User: The target is a nuclear transport factor 2 family protein from Candidatus Binatus sp., possibly a single domain of it: MNETENRNAAEQKEIAALEQQEAEAMLGSDASRLQTLWADDMVVNSTANLIAGKQLLLEMVKNGRLKLRIYERRPVRIEVFTDLVVTTGHEVSQLIGDTAMFKLFTSYMNVWAKRGGNWQLLARHVGLIQREKPEPTQ

The starting design is a 74-residue minibinder: MKKFKTIPEYFKEQDKVLALARKRFKKDLKELKASGNATEEDIDDLREYFAMLHYQALMGGDFGVNLVAKILNQ

Modelled complex:
């Protein structure tokens, strides 16, 4: 295995860990961790056509507007480029709301960029595959 | 289409719309069950309709808040 392939494998392992950490921080509403994982210039395009940056998303987390009952992420590909790592895969999510919420099956793409020696999430796109009818809440 | 100038303004209007949707759902559900003719499918359809409104109001930005407000105020 040449030097480039070894470096790519190490970066793939690092990004896979960050993918898990970011998903765990989302599920746990951990705004402090998200603050460090998200690039200041991050852009997200969600399934409801919300185009949002870091500030809005952090405020949504802090104010309980992104509480998740279910959040499961399964990366499928982690592609290393010179200064970016792109991950693609699937997610299952369900928000906690005042009324019953859809369980969503989605595909995603995350773009990670190295900033000051640290990988940060720069961009994310989420595509809807399927909604599952909400179950009654108590 | 109304653009909200600040995050607090956006959240305030979002909260108004979410509260209205919750109140309307409770009212409509009560009426549906009281009819004596409601099927499980009727109840599931009502839940699905309000799940869609709630999701759009919560996750659709300015557009979603304004759309759901328009629907619920008609």
């Amino acid at each position: 295995m040449n030097e480039t392939e070894n470096r790519n494998a190490a970066e793939q392992k690092e990004i896979a860990a960050l993918e898990q950490q970011e998903a765990e921080a989302m599920l746990g509403s951990d705004a402090s961790r998200l603050q460090t994982l998200w690039a200041d210039d991050m852009v997200v395009n969600s399934t409801a056509n919300l185009i949002a940056g870091k500030q809005l998303l952090l405020e949504m987390v802090k104010n309980g507007r992104l509480k998740l009952r279910i959040y499961e992420r399964r990366p499928v590909r982690i592609e290393v480029f010179t200064d970016l790592v792109v991950t693609t895969g699937h997610e299952v999510s369900q928000l906690i709301g005042d009324t019953a919420m859809f369980k969503l099956f989605t595909s995603y793409m995350n773009v990670w960029a190295k900033r000051g020696g640290n990988w940060q999430l720069l961009a994310r796109h989420v595509g809807l595959i399927q909604r599952e009818k909400p179950e009654p809440t108590q | 289409m109304k653009k909200f100038k600040t995050i607090p303004e956006y959240f305030k209007e979002q909260d108004k719309v979410l509260a209205l949707a919750r109140k309307r759902f409770k009212k409509d559900l009560k009426e549906l069950k009281a009819s004596g003719n409601a099927t499980e499918e009727d109840i599931d359809d009502l839940r699905e309709y309000f799940a869609m409104l709630h999701y759009q109001a919560l996750m659709g930005g300015d557009f979603g808040v304004n759309l759901v407000a328009k629907i619920l105020n008609q």

Where do they meet?

Model: The binder's first helix lies against the target's helical residues Q55, L56, E59, M60 and N63, and reaches loop residues R65 and D98. Its second helix covers target strand residues L95 and L104 and loop residues including A48, L66, M101, F102 and P134. Every structure and binding outcome here is computed, not measured. Each mutant is compared with the reference, meaning the best design so far.

User: What does F11Y do?

Model: Binder F11, in the first helix, nestles among target L56, E59, M60, N63 and R65. With tyrosine, predicted affinity decreases sharply, and no reliable binding pose emerges. The only addition is a hydroxyl, which suggests that this spot has little tolerance for extra length or polarity.

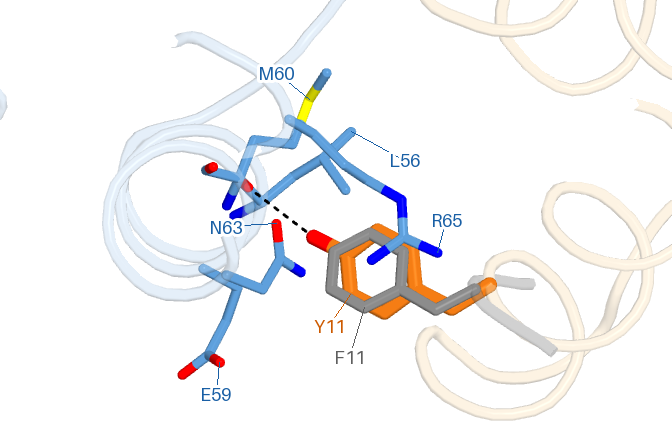
F11Y beside target L56, E59, M60, N63 and R65, with the old side chain gray, the new one orange and target residues blue. Throughout, dashed lines are the polar contacts of just the one model drawn; the text follows the consensus of the predictions, so the two can differ.

User: How about I7V+E48D+L58F?

Model: In the first helix, binder I7 touches target Q55, L56 and E59. In the second, E48 meets target F102 and L58 meets target R65. The mutant comes out far behind in the prediction, with its placement uncertain. Shorter side chains at 7 and 48 or a bulkier one at 58 could each spoil the fit.

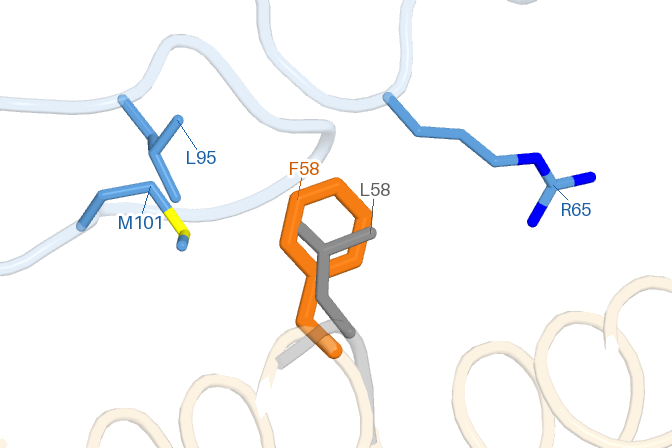
L58F with target R65, L95 and M101.

User: And Y10L?

Model: Binder Y10 rests on target L56. The substitution is predicted to be harmless but brings no gain. Leucine only grazes L56, while binder M59 picks up target M60, so the ring at 10 seems dispensable.

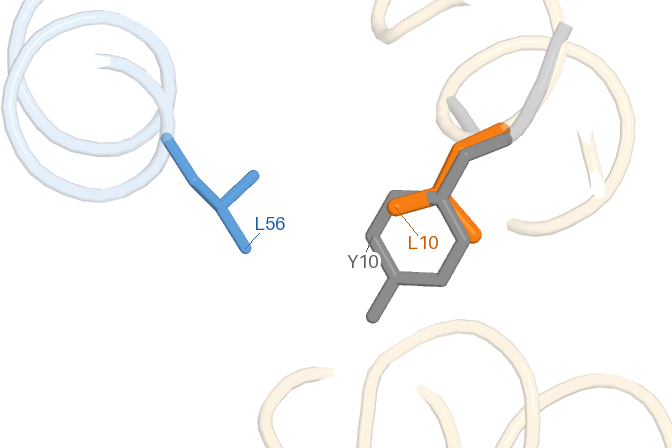
Y10L beside target L56.

User: What happens with F25M?

Model: Binder F25, in the first helix, just brushes target T99. Predicted affinity is essentially unchanged. The flexible methionine settles against T99, but this peripheral contact apparently adds little.

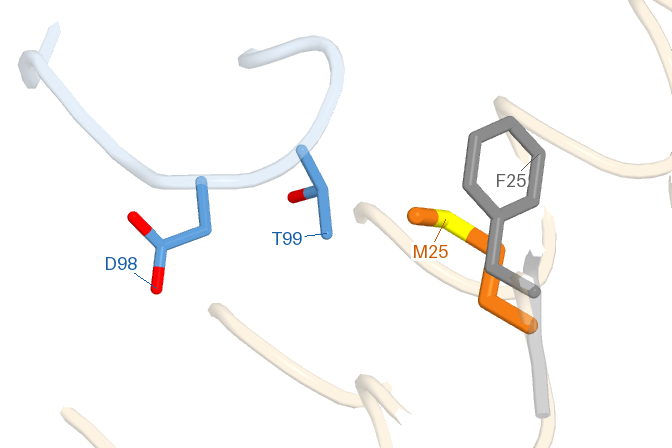
F25M near target D98 and T99.

User: What about M52D?

Model: Binder M52, in the second helix, leans on target F102. Predicted affinity increases, and this mutant becomes the reference. Aspartate keeps the F102 contact and forms a salt bridge with R131 on a target strand, a charge pairing unavailable to methionine and the likely source of the gain. Elsewhere, binder M59 gains a backbone hydrogen bond with target L50, and binder A51 loses target P134.

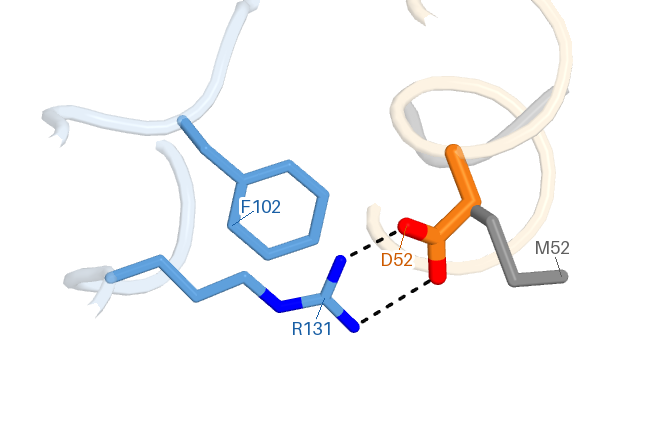
M52D with target F102 and R131.

User: With D52 in place, what does F63Y do?

Model: Binder F63, in the third helix, skims target N49. The substitution is computed to be neutral. Tyrosine makes the same faint contact, and its hydroxyl seems to find no partner on the target.

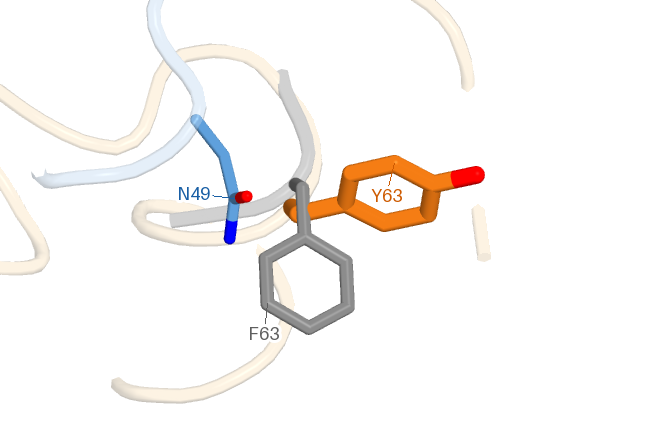
F63Y near target N49.

User: How does F11E+M59W+G60W fare?

Model: Binder F11 sits against the target helix. In the binder's second helix, M59 contacts target L66 and L95 and bonds to the L50 backbone, while G60 lies just within reach of target A48, N49 and L50. The combination is computed to be strongly unfavorable, and no dependable pose is found. A charge near target E59 and bulky tryptophans in place of smaller residues are both plausible causes.

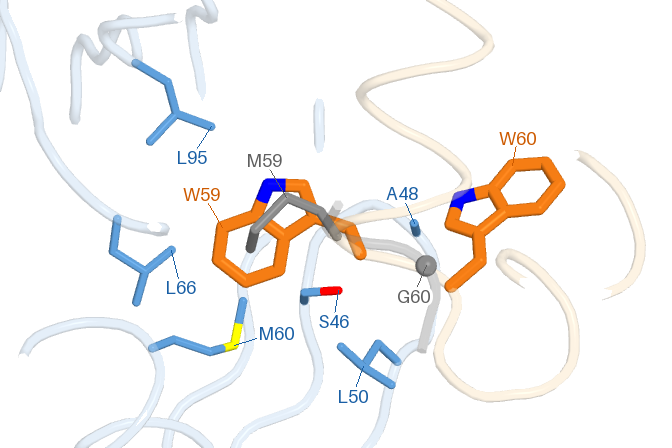
M59W+G60W among target S46, A48, L50, M60, L66 and L95.

User: And R47M?

Model: Binder R47, in the second helix, only glances off target P134 and P136. The mutant comes out level in the prediction. Methionine lies against P136, and the arginine's charge appears unnecessary here.

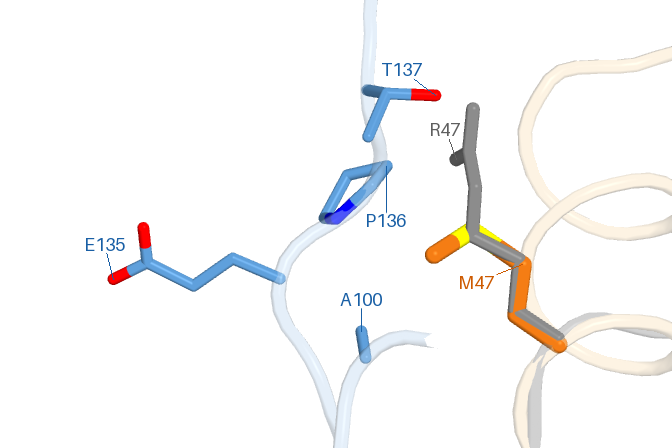
R47M with target A100, E135, P136 and T137.

User: What about F11Y+E48N+M59I?

Model: Binder F11 and M59 have the contacts just described, and E48 now lies along target F102, K133 and P134. Predicted affinity decreases steeply, leaving no trustworthy pose. F11Y alone had a similar effect on the starting design, so this says little about asparagine at 48 or isoleucine at 59.

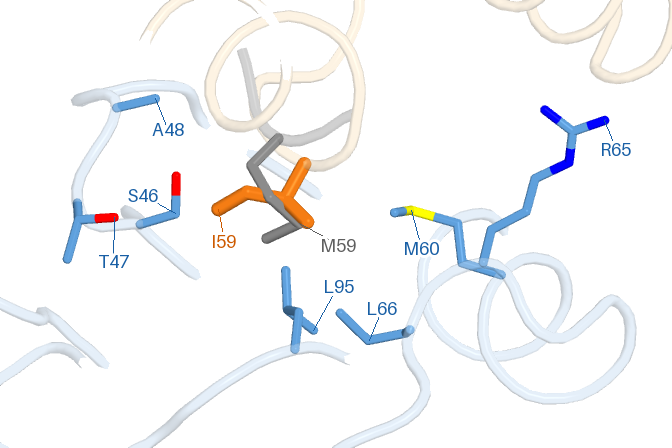
M59I among target S46, T47, A48, M60, R65, L66 and L95.

User: What does F63M do?

Model: Binder F63 has only its faint contact with target N49. Methionine is predicted to be harmless, and the reference stays. It makes no lasting contact with the target, which, together with F63Y, suggests that this position contributes little.

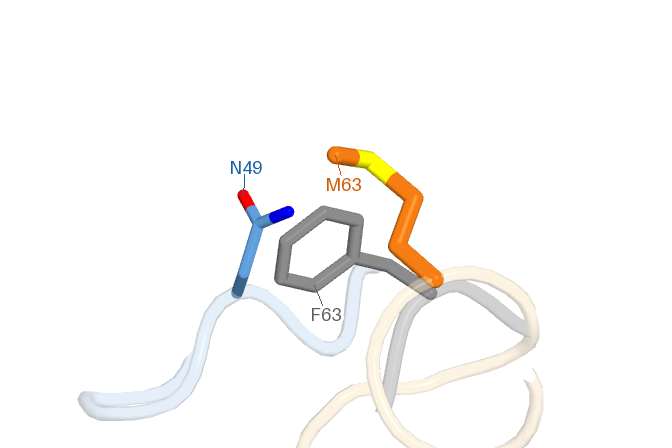
F63M near target N49.

User: How about Y10N+F11L+E48Y?

Model: Binder Y10 rests on target L56, F11 on L56, E59, M60 and R65, and E48 on F102, K133 and P134. This mutant falls well behind in the prediction. N10 leaves the target, and L11 retains only L56 and R65. Y48 touches F102 and P134 and hydrogen-bonds to R131, and binder D44 pairs with target K133, but binder Y55 loses target M101 and binder M59 loses target L95. The thinner hydrophobic packing may outweigh the new polar contacts, though no single substitution can be blamed.

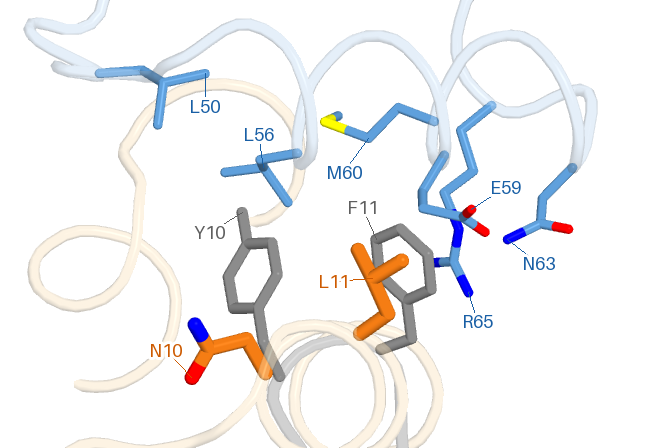
F11L+Y10N with target L50, L56, E59, M60, N63 and R65.

User: And F11D+R47F+G60N?

Model: Binder F11 covers the target helix, while R47 and G60 are barely in contact, near target P136 and N49 respectively. The set is predicted to be very harmful, with no settled pose. Aspartate at 11 is a reasonable suspect, since it removes the ring and puts a negative charge near target E59, but the other substitutions may contribute.

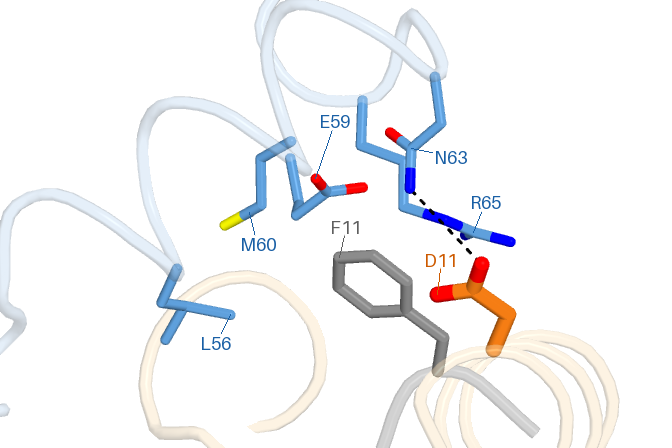
F11D beside target L56, E59, M60, N63 and R65.

User: What happens with D44E+F50Y+H54Y?

Model: These are all in the binder's second helix. D44 has no stable target contact, F50 grazes target T99, and H54 lies on target G97, D98 and M101. The mutant comes out ahead in the prediction and takes over as the reference.

The longer E44 reaches target K133 for a salt bridge. Y54 hydrogen-bonds to both the backbone and side chain of target D98 and lies against D98, T99 and M101, whereas Y50 stays clear of the target. Binder R47 gains target A100, A51 regains P134 and F11 regains N63, while binder Y55 loses M101. E44 and Y54 look like the useful changes, but neither is tested alone.

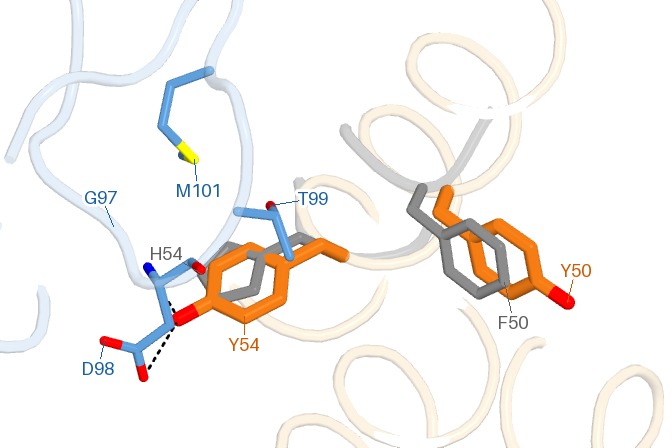
H54Y+F50Y near target G97, D98, T99 and M101.

User: On that reference, what does I7N+F11Q+D52I do?

Model: Binder I7 and F11 cover the target helix around L56 and E59, and D52 touches target F102 and pairs with R131. Predicted affinity decreases greatly, and the binder cannot be placed with confidence. Polar amides replace hydrophobic side chains, and isoleucine cannot form the salt bridge, so both binder helices probably suffer.

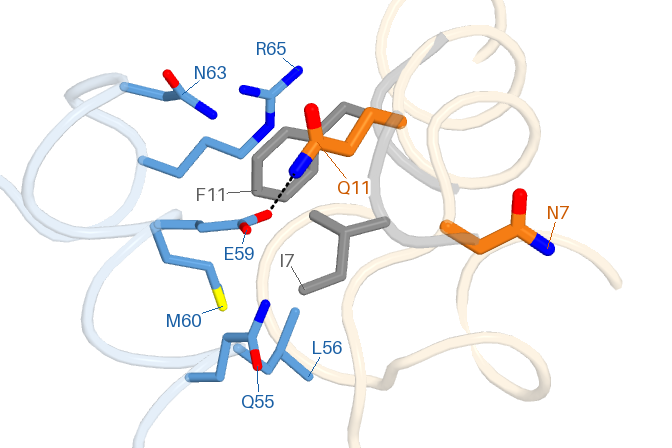
F11Q+I7N with target Q55, L56, E59, M60, N63 and R65.

User: What about F11Y alone in this background?

Model: Binder F11 here contacts target L56, E59, M60, N63 and R65. The substitution is again computed to be highly unfavorable. This time there is a pose: Y11 hydrogen-bonds to N63 but loses M60, while binder I7 loses target L56 and binder Y54 no longer packs against D98. Accommodating the hydroxyl seems to cost more in packing than its hydrogen bond returns.

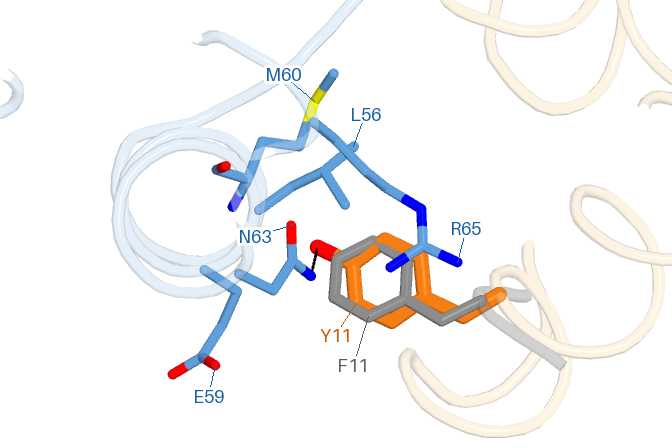
F11Y in the updated reference, with target L56, E59, M60, N63 and R65.

User: And E48D by itself?

Model: In this reference, binder E48 lies against target F102 and P134 and forms a salt bridge with R131. With aspartate, predicted affinity decreases. D48 keeps the bridge and touches K133 and P134, but both it and binder D52 lose F102. A new bridge from binder D45 to target K133 does not compensate, suggesting that glutamate's length matters for covering F102.

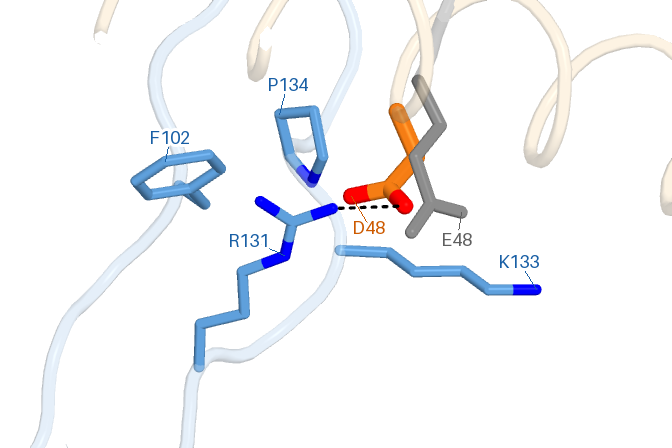
E48D with target F102, R131, K133 and P134.

User: What does E48Q do?

Model: It replaces the same binder glutamate, which touches target F102, R131 and P134. The substitution is predicted to be harmful. Q48 keeps F102 and touches K133, but the salt bridge is gone, and both it and binder A51 lose P134. Taken with E48D, this implies that the position benefits from both length and negative charge.

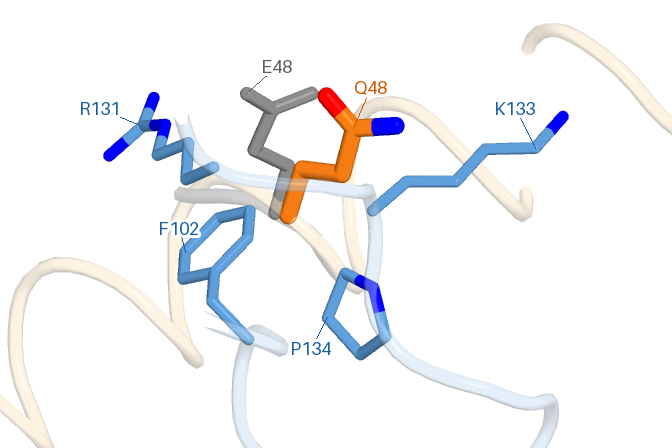
E48Q with target F102, R131, K133 and P134.

User: Which design is best overall?

Model: The one carrying D44E+F50Y+M52D+H54Y, which comes out far ahead of the start in the prediction and has a confidently modelled interface: MKKFKTIPEYFKEQDKVLALARKRFKKDLKELKASGNATEEDIEDLREYYADLYYQALMGGDFGVNLVAKILNQ

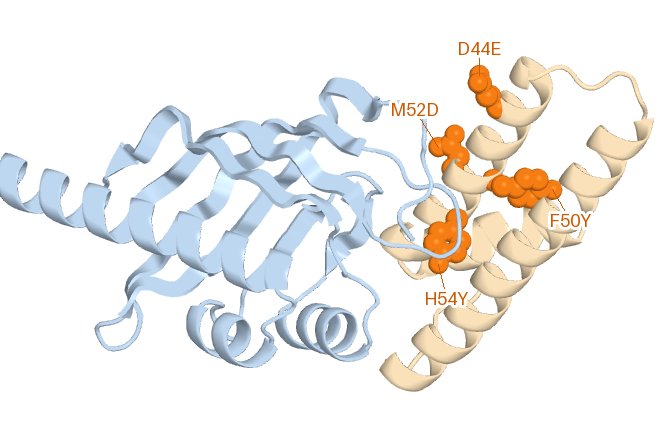
The final complex, with the target pale blue, the binder pale orange and side chains that differ from the start as orange spheres.

User: What does this target want from a binder?

Model: The predictions favor phenylalanine at binder position 11, against target L56 and M60. Every mutant that replaces it falls far behind, although only tyrosine is tested alone. They also favor acidic residues facing target R131: glutamate at 48, long enough to cover F102, and aspartate at 52. Glutamate at 44, opposite target K133, and tyrosine at 54, against the D98 loop, are favored as part of a group.

The best model also keeps binder I7, L58 and M59 for hydrophobic packing, though these are only varied in combinations. Its other contacts are untested: binder Q14 and D15 hold target R65, R22 pairs with target D98, and Y55 hydrogen-bonds to target T47 while covering L95 and L104.

Binder positions 10, 25, 47 and 63 accept the single substitutions tried without predicted gain. The predictions argue against adding polarity at 11, shortening or neutralizing 48, and giving up close packing for an extra hydrogen bond.